The starting design is a 93-residue minibinder that sits against a Helitron-like helicase from Hamiltosporidium, pairing a strand with the target and laying helices alongside it. Every structure and every change in binding described here is a prediction; none has been measured.

Target, possibly one domain of the protein: MKQKYQDAMAIVRKYGKPDLFITMTCNPNYAEISENLDANEKRENRPDLVDRVFREKHKALMADIIKNKIFGKVKAYCYVIEFQNRGLPHAHILITLEAILSHAMQH

Starting design: SEEEELRAEVKRKAAELKKQGFSDEEIVKRLAKEAKTALEAFFVLEYWTDNVPEDSGNFVISIAPELAERAKKYFGRLEKENKDIGIKILIVN

A model of the two together, with the target as the first chain:
């Protein structure tokens, strides 16, 4: 956790305050979790499955942001994955955009 | 450490705003607007995650309306595809 914050500090020193602060919270009811439990298995007994499903969804989100550019071209990014609230994963993501949409904002 | 001191300061500011009656969403928006570093921003996001229920779904807090519209359009697409992934976005610029 502290190492990832130190990596974020290096990015900020180069690029300034990020444009987007994103958190992704694991939904314990993801269909991909229930579809991959054996009969009589419980989610609470399969943290490996929960983590794998979350990481797949996190990868998909990052691909949408970075590769599919849903917010525009990304100049810099970093993320940290944490296990809070009884071991469910969260991802905190900082994004600095290459072209800020300030002119479209008219503020 | 300096990081721990900054985290505590963000939490202290949030607690003061909460005593003044601001909602957590309003607190996060104010603190995000005032944040000057990524580390400050991380601690604001950390506060938000700690104080918003895990089952709250996708939503956006923003001072940048065009990016907020893009985020809501993206969430609408995910909802149509039955992909509730629990995304919270704080847009500050």
């Amino acid at each position: 956790m502290k190492q990832k914050y130190q990596d974020a500090m290096a990015i900020v020193r180069k690029y300034g305050k990020p444009d987007l602060f994103i958190t992704m919270t694991c939904n314990p009811n993801y269909a991909e979790i229930s579809e991959n439990l054996d009969a009589n298995e419980k989610r609470e007994n399969r943290p490996d499955l929960v983590d794998r499903v979350f990481r797949e969804k996190h990868k998909a989100l990052m691909a949408d942001i970075i590769k599919n550019k849903i917010f525009g071209k990304v100049k810099a990014y970093c993320y940290v994955i944490e296990f809070q609230n009884r071991g469910l994963p969260h991802a905190h993501i900082l994004i600095t955009l290459e072209a800020i949409l300030s002119h479209a904002m008219q503020h | 450490s300096e990081e721990e001191e900054l985290r505590a300061e963000v939490k202290r500011k949030a607690a003061e705003l909460k005593k003044q009656g601001f909602s957590d969403e309003e607190i996060v928006k104010r603190l995000a607007k005032e944040a000057k570093t990524a580390l400050e921003a991380f601690f604001v996001l950390e506060y938000w995650t700690d104080n918003v229920p895990e089952d709250s779904g996708n939503f956006v807090i923003s001072i940048a309306p065009e990016l907020a519209e893009r985020a809501k359009k993206y969430f609408g697409r995910l909802e149509k595809e039955n992909k509730d992934i629990g995304i919270k976005i704080l847009i500050v610029n």

The binder's second strand, G86 to V92, forms backbone hydrogen bonds along target D19 to T25. From its third helix, F42, L45 and T49 cover the sheet around target H92, while its fourth helix rests on target L61 and F71. Each design is made from, and compared with, the best so far, called the reference. Swaps are always in the binder, and target residues are labelled as such.

K88Y is predicted to diminish binding. In the second strand, tyrosine keeps lysine's backbone pairing and packing with target T23, so the local contacts do not explain the loss. Farther away, L67 leaves target F71.

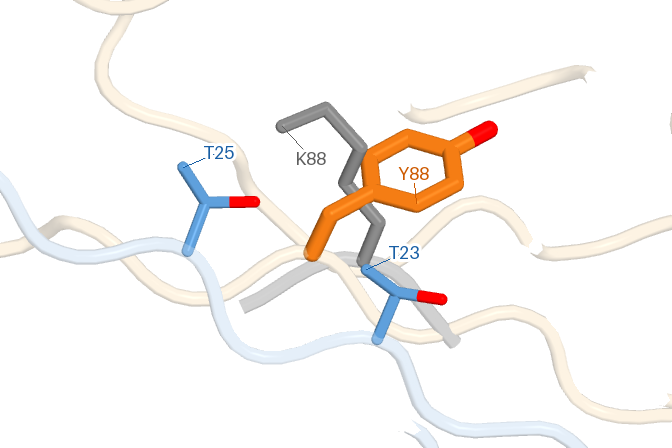
K88Y beside target T23 and T25, with the old side chain gray, the new one orange and target residues blue. Here and below, any dashes link polar atoms that lie close in one sampled model; a bond that most other predictions lack is treated as absent in the text.

L45N+T49L+L67A+D84E makes predicted binding much weaker. The binder can no longer be placed reliably. Removing the leucines that covered target F21 and I22 (L45) and target F71 and L97 (L67) is a plausible cause, although the swaps cannot be separated here.

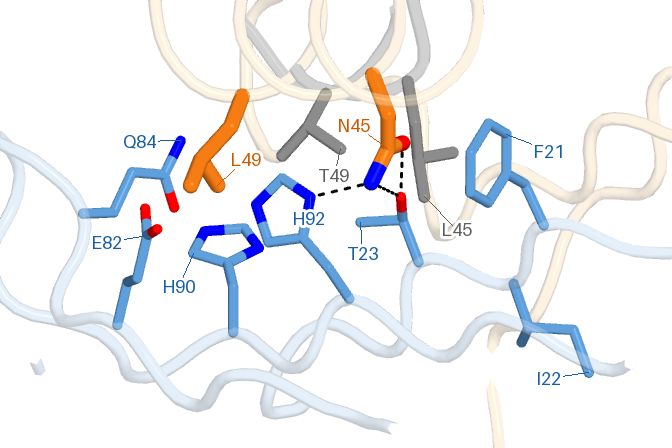
T49L and L45N near target F21, T23, H90 and H92.

I87V is predicted to boost binding and becomes the reference. The shorter strand residue still packs against target L61 and also reaches target M24, suggesting a better fit, even though R77 loses its salt bridge to target D64.

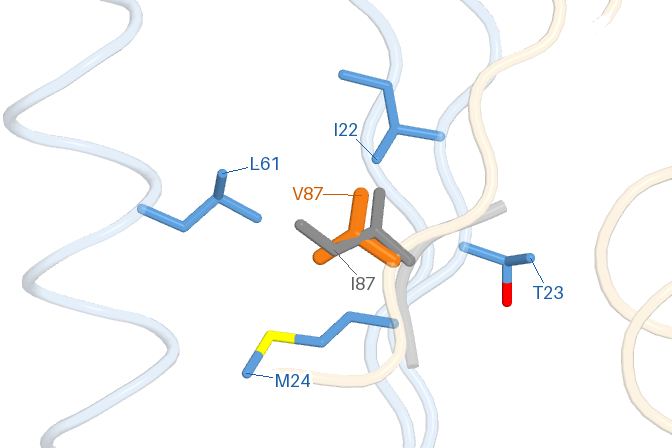
I87V with target M24 and L61.

With R70E, predicted binding is weaker. Both side chains lie against target F71 from the fourth helix, but arginine also donates a hydrogen bond to the backbone of target I70. Glutamate's carboxylate cannot, which probably contributes to the loss.

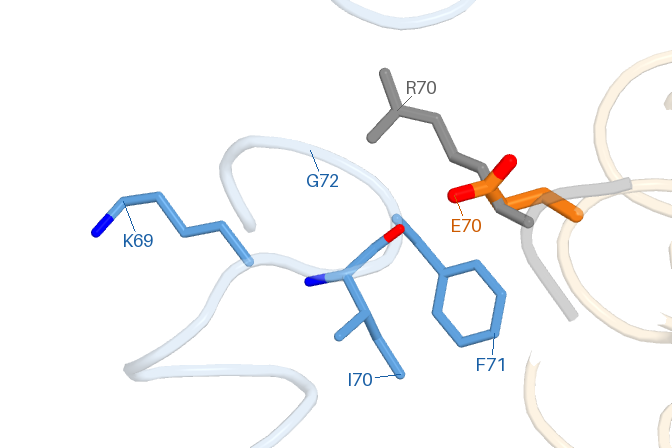
R70E beside target I70 and F71.

D50Q is predicted to diminish binding. Aspartate, in the third helix, hydrogen-bonds to target N85, whereas glutamine finds no lasting partner. Neighbouring T49 also loses its hydrogen bond to target T23, so this end of the helix may loosen.

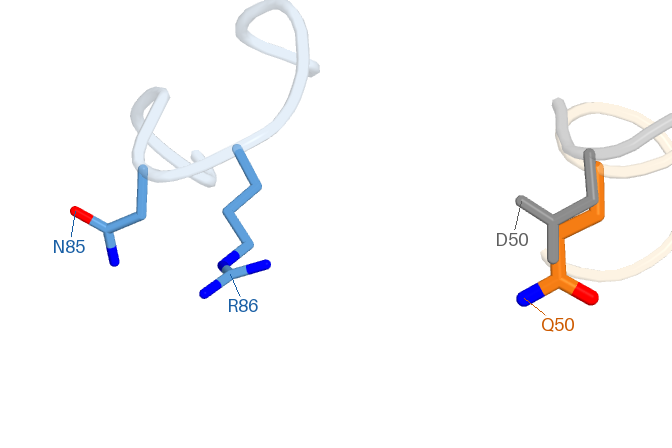
D50Q near target N85 and R86.

E46N+T49D+I85Y+V87N is predicted to diminish binding sharply. The binder shifts. N46 removes a like-charge pairing with target E82, but D49 creates another, despite forming a salt bridge to target K4. Polar N87 abandons target M24 and L61 for target N27. Repulsion and lost hydrophobic packing may both contribute.

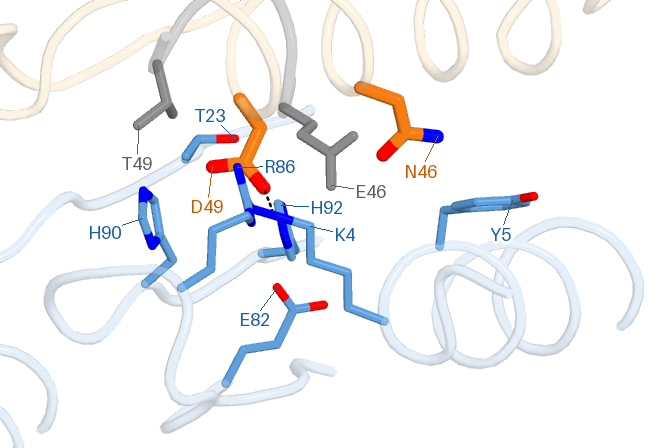
T49D and E46N among target K4, Y5, E82 and H90.

L45V leaves predicted binding much weaker. Leucine reaches from the third helix to target F21, I22 and H92; with valine, no dependable bound arrangement emerges. Valine is shorter and less suited to helices, so being hydrophobic is apparently not enough here.

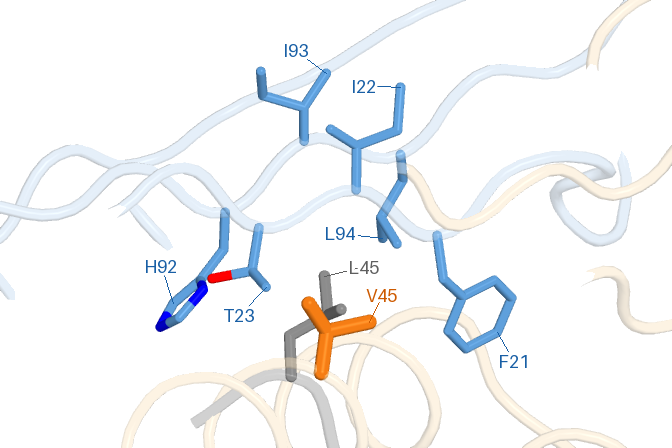
L45V laid onto the earlier pose, with target F21, I22 and H92.

S62I is predicted to boost binding greatly and is carried forward. Serine, in the first strand, had no lasting target contact. The binder now repositions, and isoleucine packs against target F21 while pairing with its backbone, a role that L90 held at the start. Hydrophobic and well suited to strands, isoleucine probably helps the first strand take over the edge of the target's sheet.

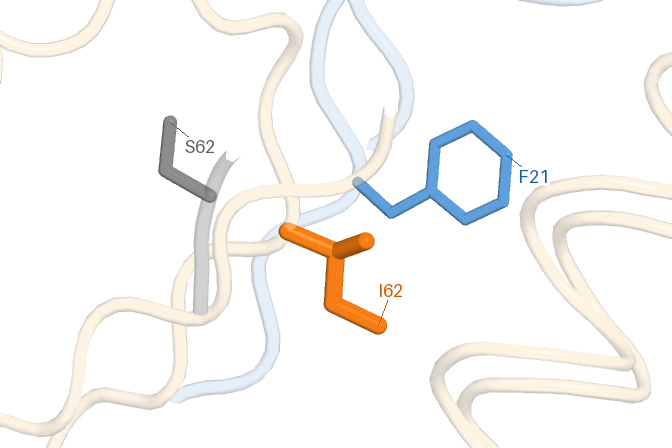
S62I beside target F21, with the old binder laid onto the new pose.

E3D leaves predicted binding essentially unchanged and is not kept. Glutamate in the first helix only grazes target Y5 and Q6. Aspartate forms a salt bridge to target R13, but competition from water may leave that pair worth little.

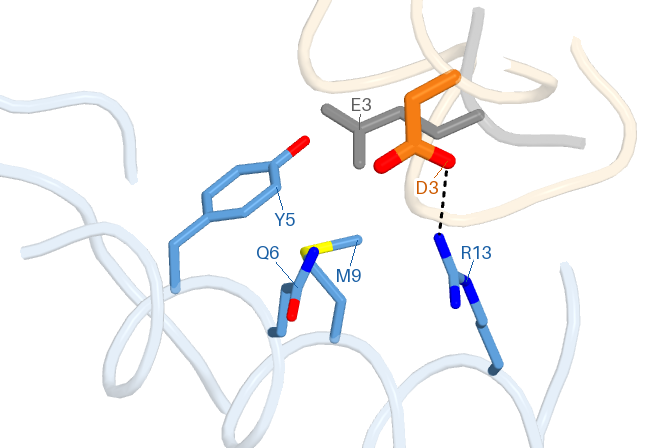
E3D near target Y5, Q6 and R13.

For E46K+F59Y+I62S+I63V, predicted binding is weaker. K46 turns repulsion from target E82 into a salt bridge, and V63 stays on target L20. However, Y59 loses target L61, and S62 keeps the backbone pairing with target F21 without packing against it. Given the S62I result, the return to serine is a likely contributor.

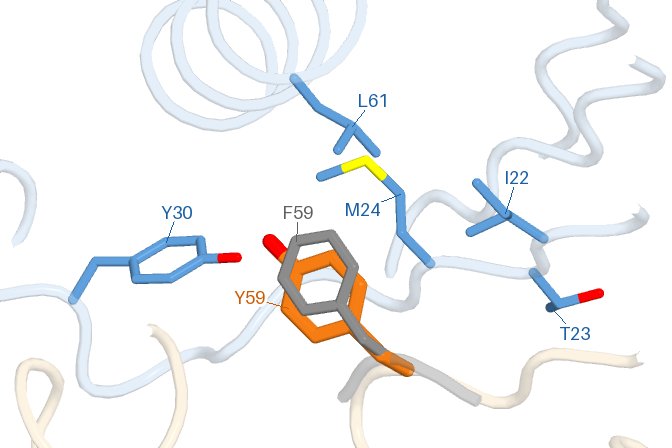
F59Y with target M24 and L61.

K33E makes no appreciable difference to predicted binding, and the reference stands. This second-helix position hydrogen-bonds to target K17 through its backbone, which either residue can supply.

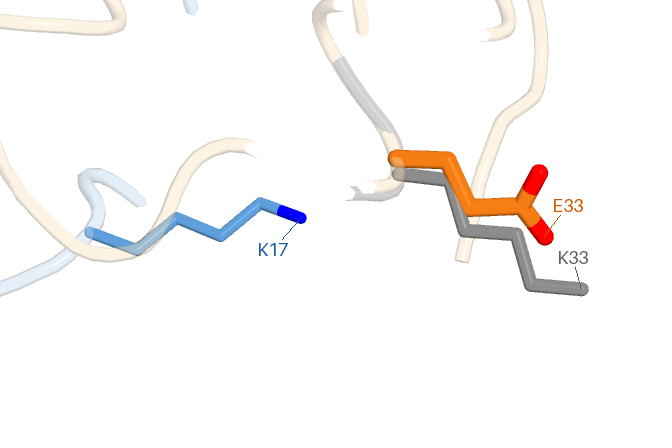
K33E beside target K17.

With E3G+K36R+A41G+F59I, predicted binding is stronger, and all four swaps enter the reference. The contacts offer little explanation. G3 has no lasting partner, R36 brings a like charge near target K17, G41 gives up packing against target P18, F21 and L94, and I59 does the same at target M24 and L61. F43 does gain target Y5, but no single swap can take the credit.

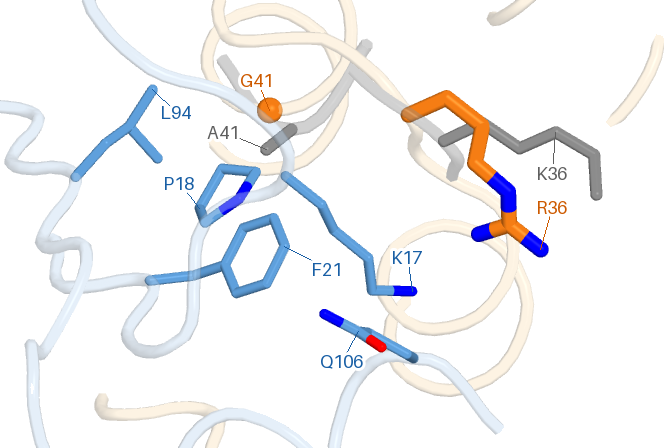
A41G and K36R near target K17, P18, F21 and L94.

I61E is predicted to diminish binding severely. Isoleucine in the first strand packs against target I22, whereas glutamate holds no stable contact and the binder shifts. The cost of burying a charge against a hydrophobic residue is the likely reason.

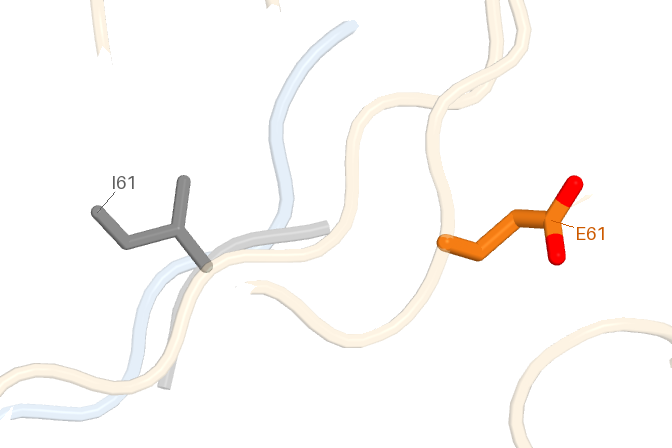
I61E, with the old binder laid onto the new pose.

I63Y gives much weaker predicted binding. Isoleucine rests on target L20; tyrosine lies instead against target K17 and F21 and pairs with the backbone of target D19. A32 and A35 meanwhile lose target F21. The ring may be too bulky for the original site and disruptive in its new one.

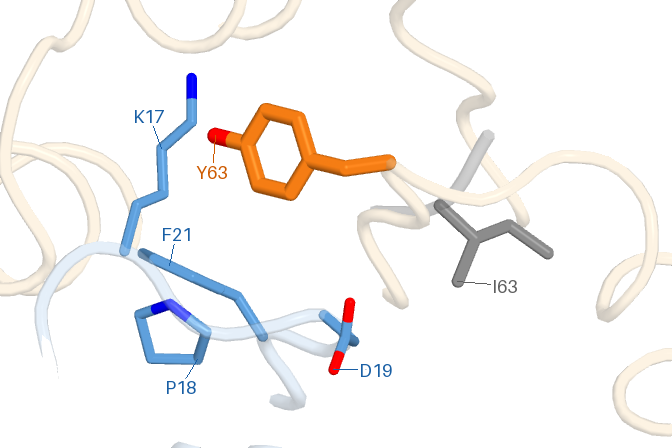
I63Y with target K17, D19 and F21, the old binder laid onto the new pose.

L67I is predicted to diminish binding. This fourth-helix residue keeps target L20 and L97 but loses target L101. The two side chains are isomers, so the position of the branch seems to matter.

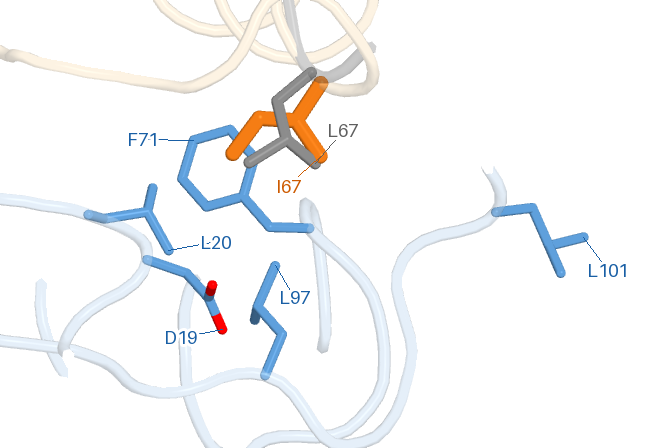
L67I among target L20, L97 and L101.

After F42L, predicted binding is about the same, and phenylalanine stays. Leucine retains target V80, H92 and L94 while trading target A8, C78 and Y79 for target V12. This broad, largely hydrophobic patch apparently does not require a ring.

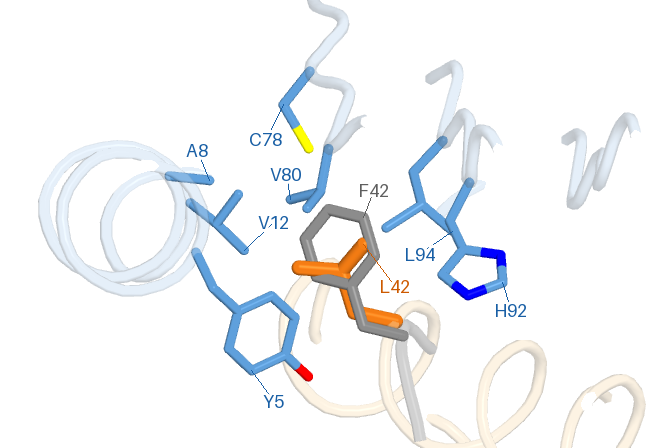
F42L with target V12, V80, H92 and L94.

F75Y makes predicted binding weaker. Phenylalanine in the fourth helix packs against target L61 and F71, and tyrosine holds on to neither. Its hydroxyl is probably hard to accommodate in these nonpolar surroundings.

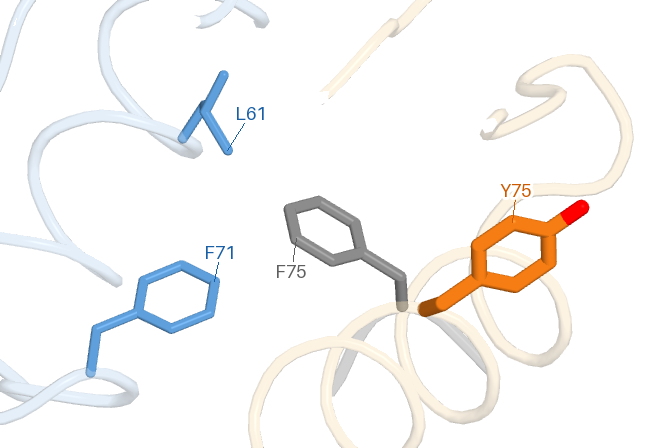
F75Y beside target L61 and F71.

K33Q+T49Y+V52D+I59Y is predicted to diminish binding. Positions 33 and 52 make little or no contact before or after. Y59 gains target M24 and L61, but Y49 loses threonine's packing against target T23, and L45 and V60 lose that residue too. Disturbance there may outweigh the gain, though no swap is isolated.

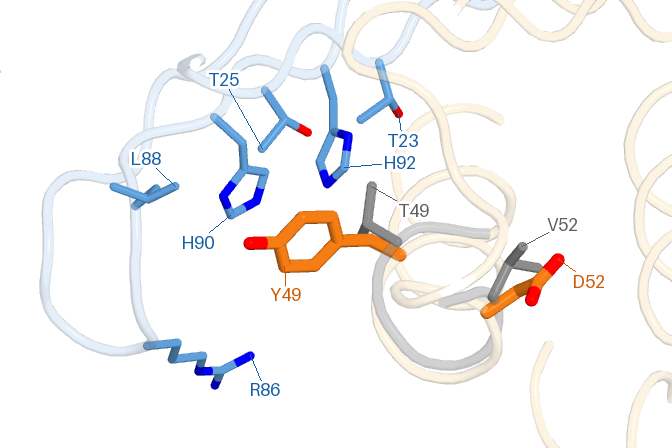
T49Y and V52D near target T23, H90 and H92.

With A71I, predicted binding is weaker. Both residues touch target F71 from the fourth helix, and distant F43 loses target Y5. The larger side chain may nudge the binder, but the contacts give no clear cause.

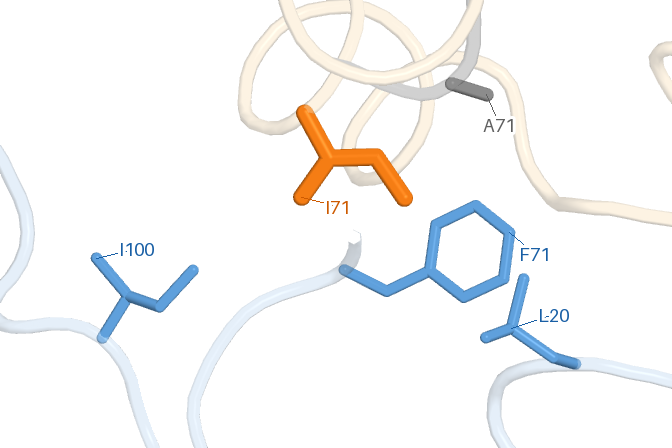
A71I with target L20, F71 and I100, the old binder laid onto the new pose.

The best design overall carries E3G+K36R+A41G+F59I+S62I+I87V. Its predicted binding is much stronger than that of the starting design, and its interface is modelled with confidence.

Final design: SEGEELRAEVKRKAAELKKQGFSDEEIVKRLAKEARTALEGFFVLEYWTDNVPEDSGNIVIIIAPELAERAKKYFGRLEKENKDIGVKILIVN

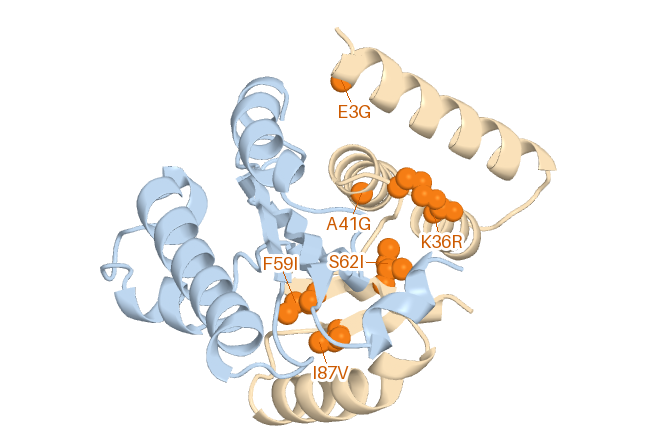
The final complex, with the target pale blue, the binder pale orange and side chains that differ from the start as orange spheres.

Against this target, the predictions favor a strand that pairs with the backbone of target F21, T23 and T25 and carries branched hydrophobic side chains: V60 on target T23, I61 on target I22, I62 on target F21 and I63 on target L20. The first strand now fills this role, and V87, helpful in the earlier arrangement, lies outside the final interface. Glutamate at 61, serine at 62 and tyrosine at 63 are best avoided.

In the third helix, the predictions favor leucine at 45 and a sizeable hydrophobic residue at 42, either phenylalanine or leucine. Threonine is the safer choice at 49, though its replacements come only alongside other swaps. In the fourth helix, they favor L67 against target L20, L97 and L101, with small A71, nonpolar F75 and hydrogen-bonding R70 around target F71. Even modest changes of shape or polarity at 45, 67, 71 and 75 weaken predicted binding, while an added salt bridge at the rim offers little. Close hydrophobic fit around the paired strand appears to matter most.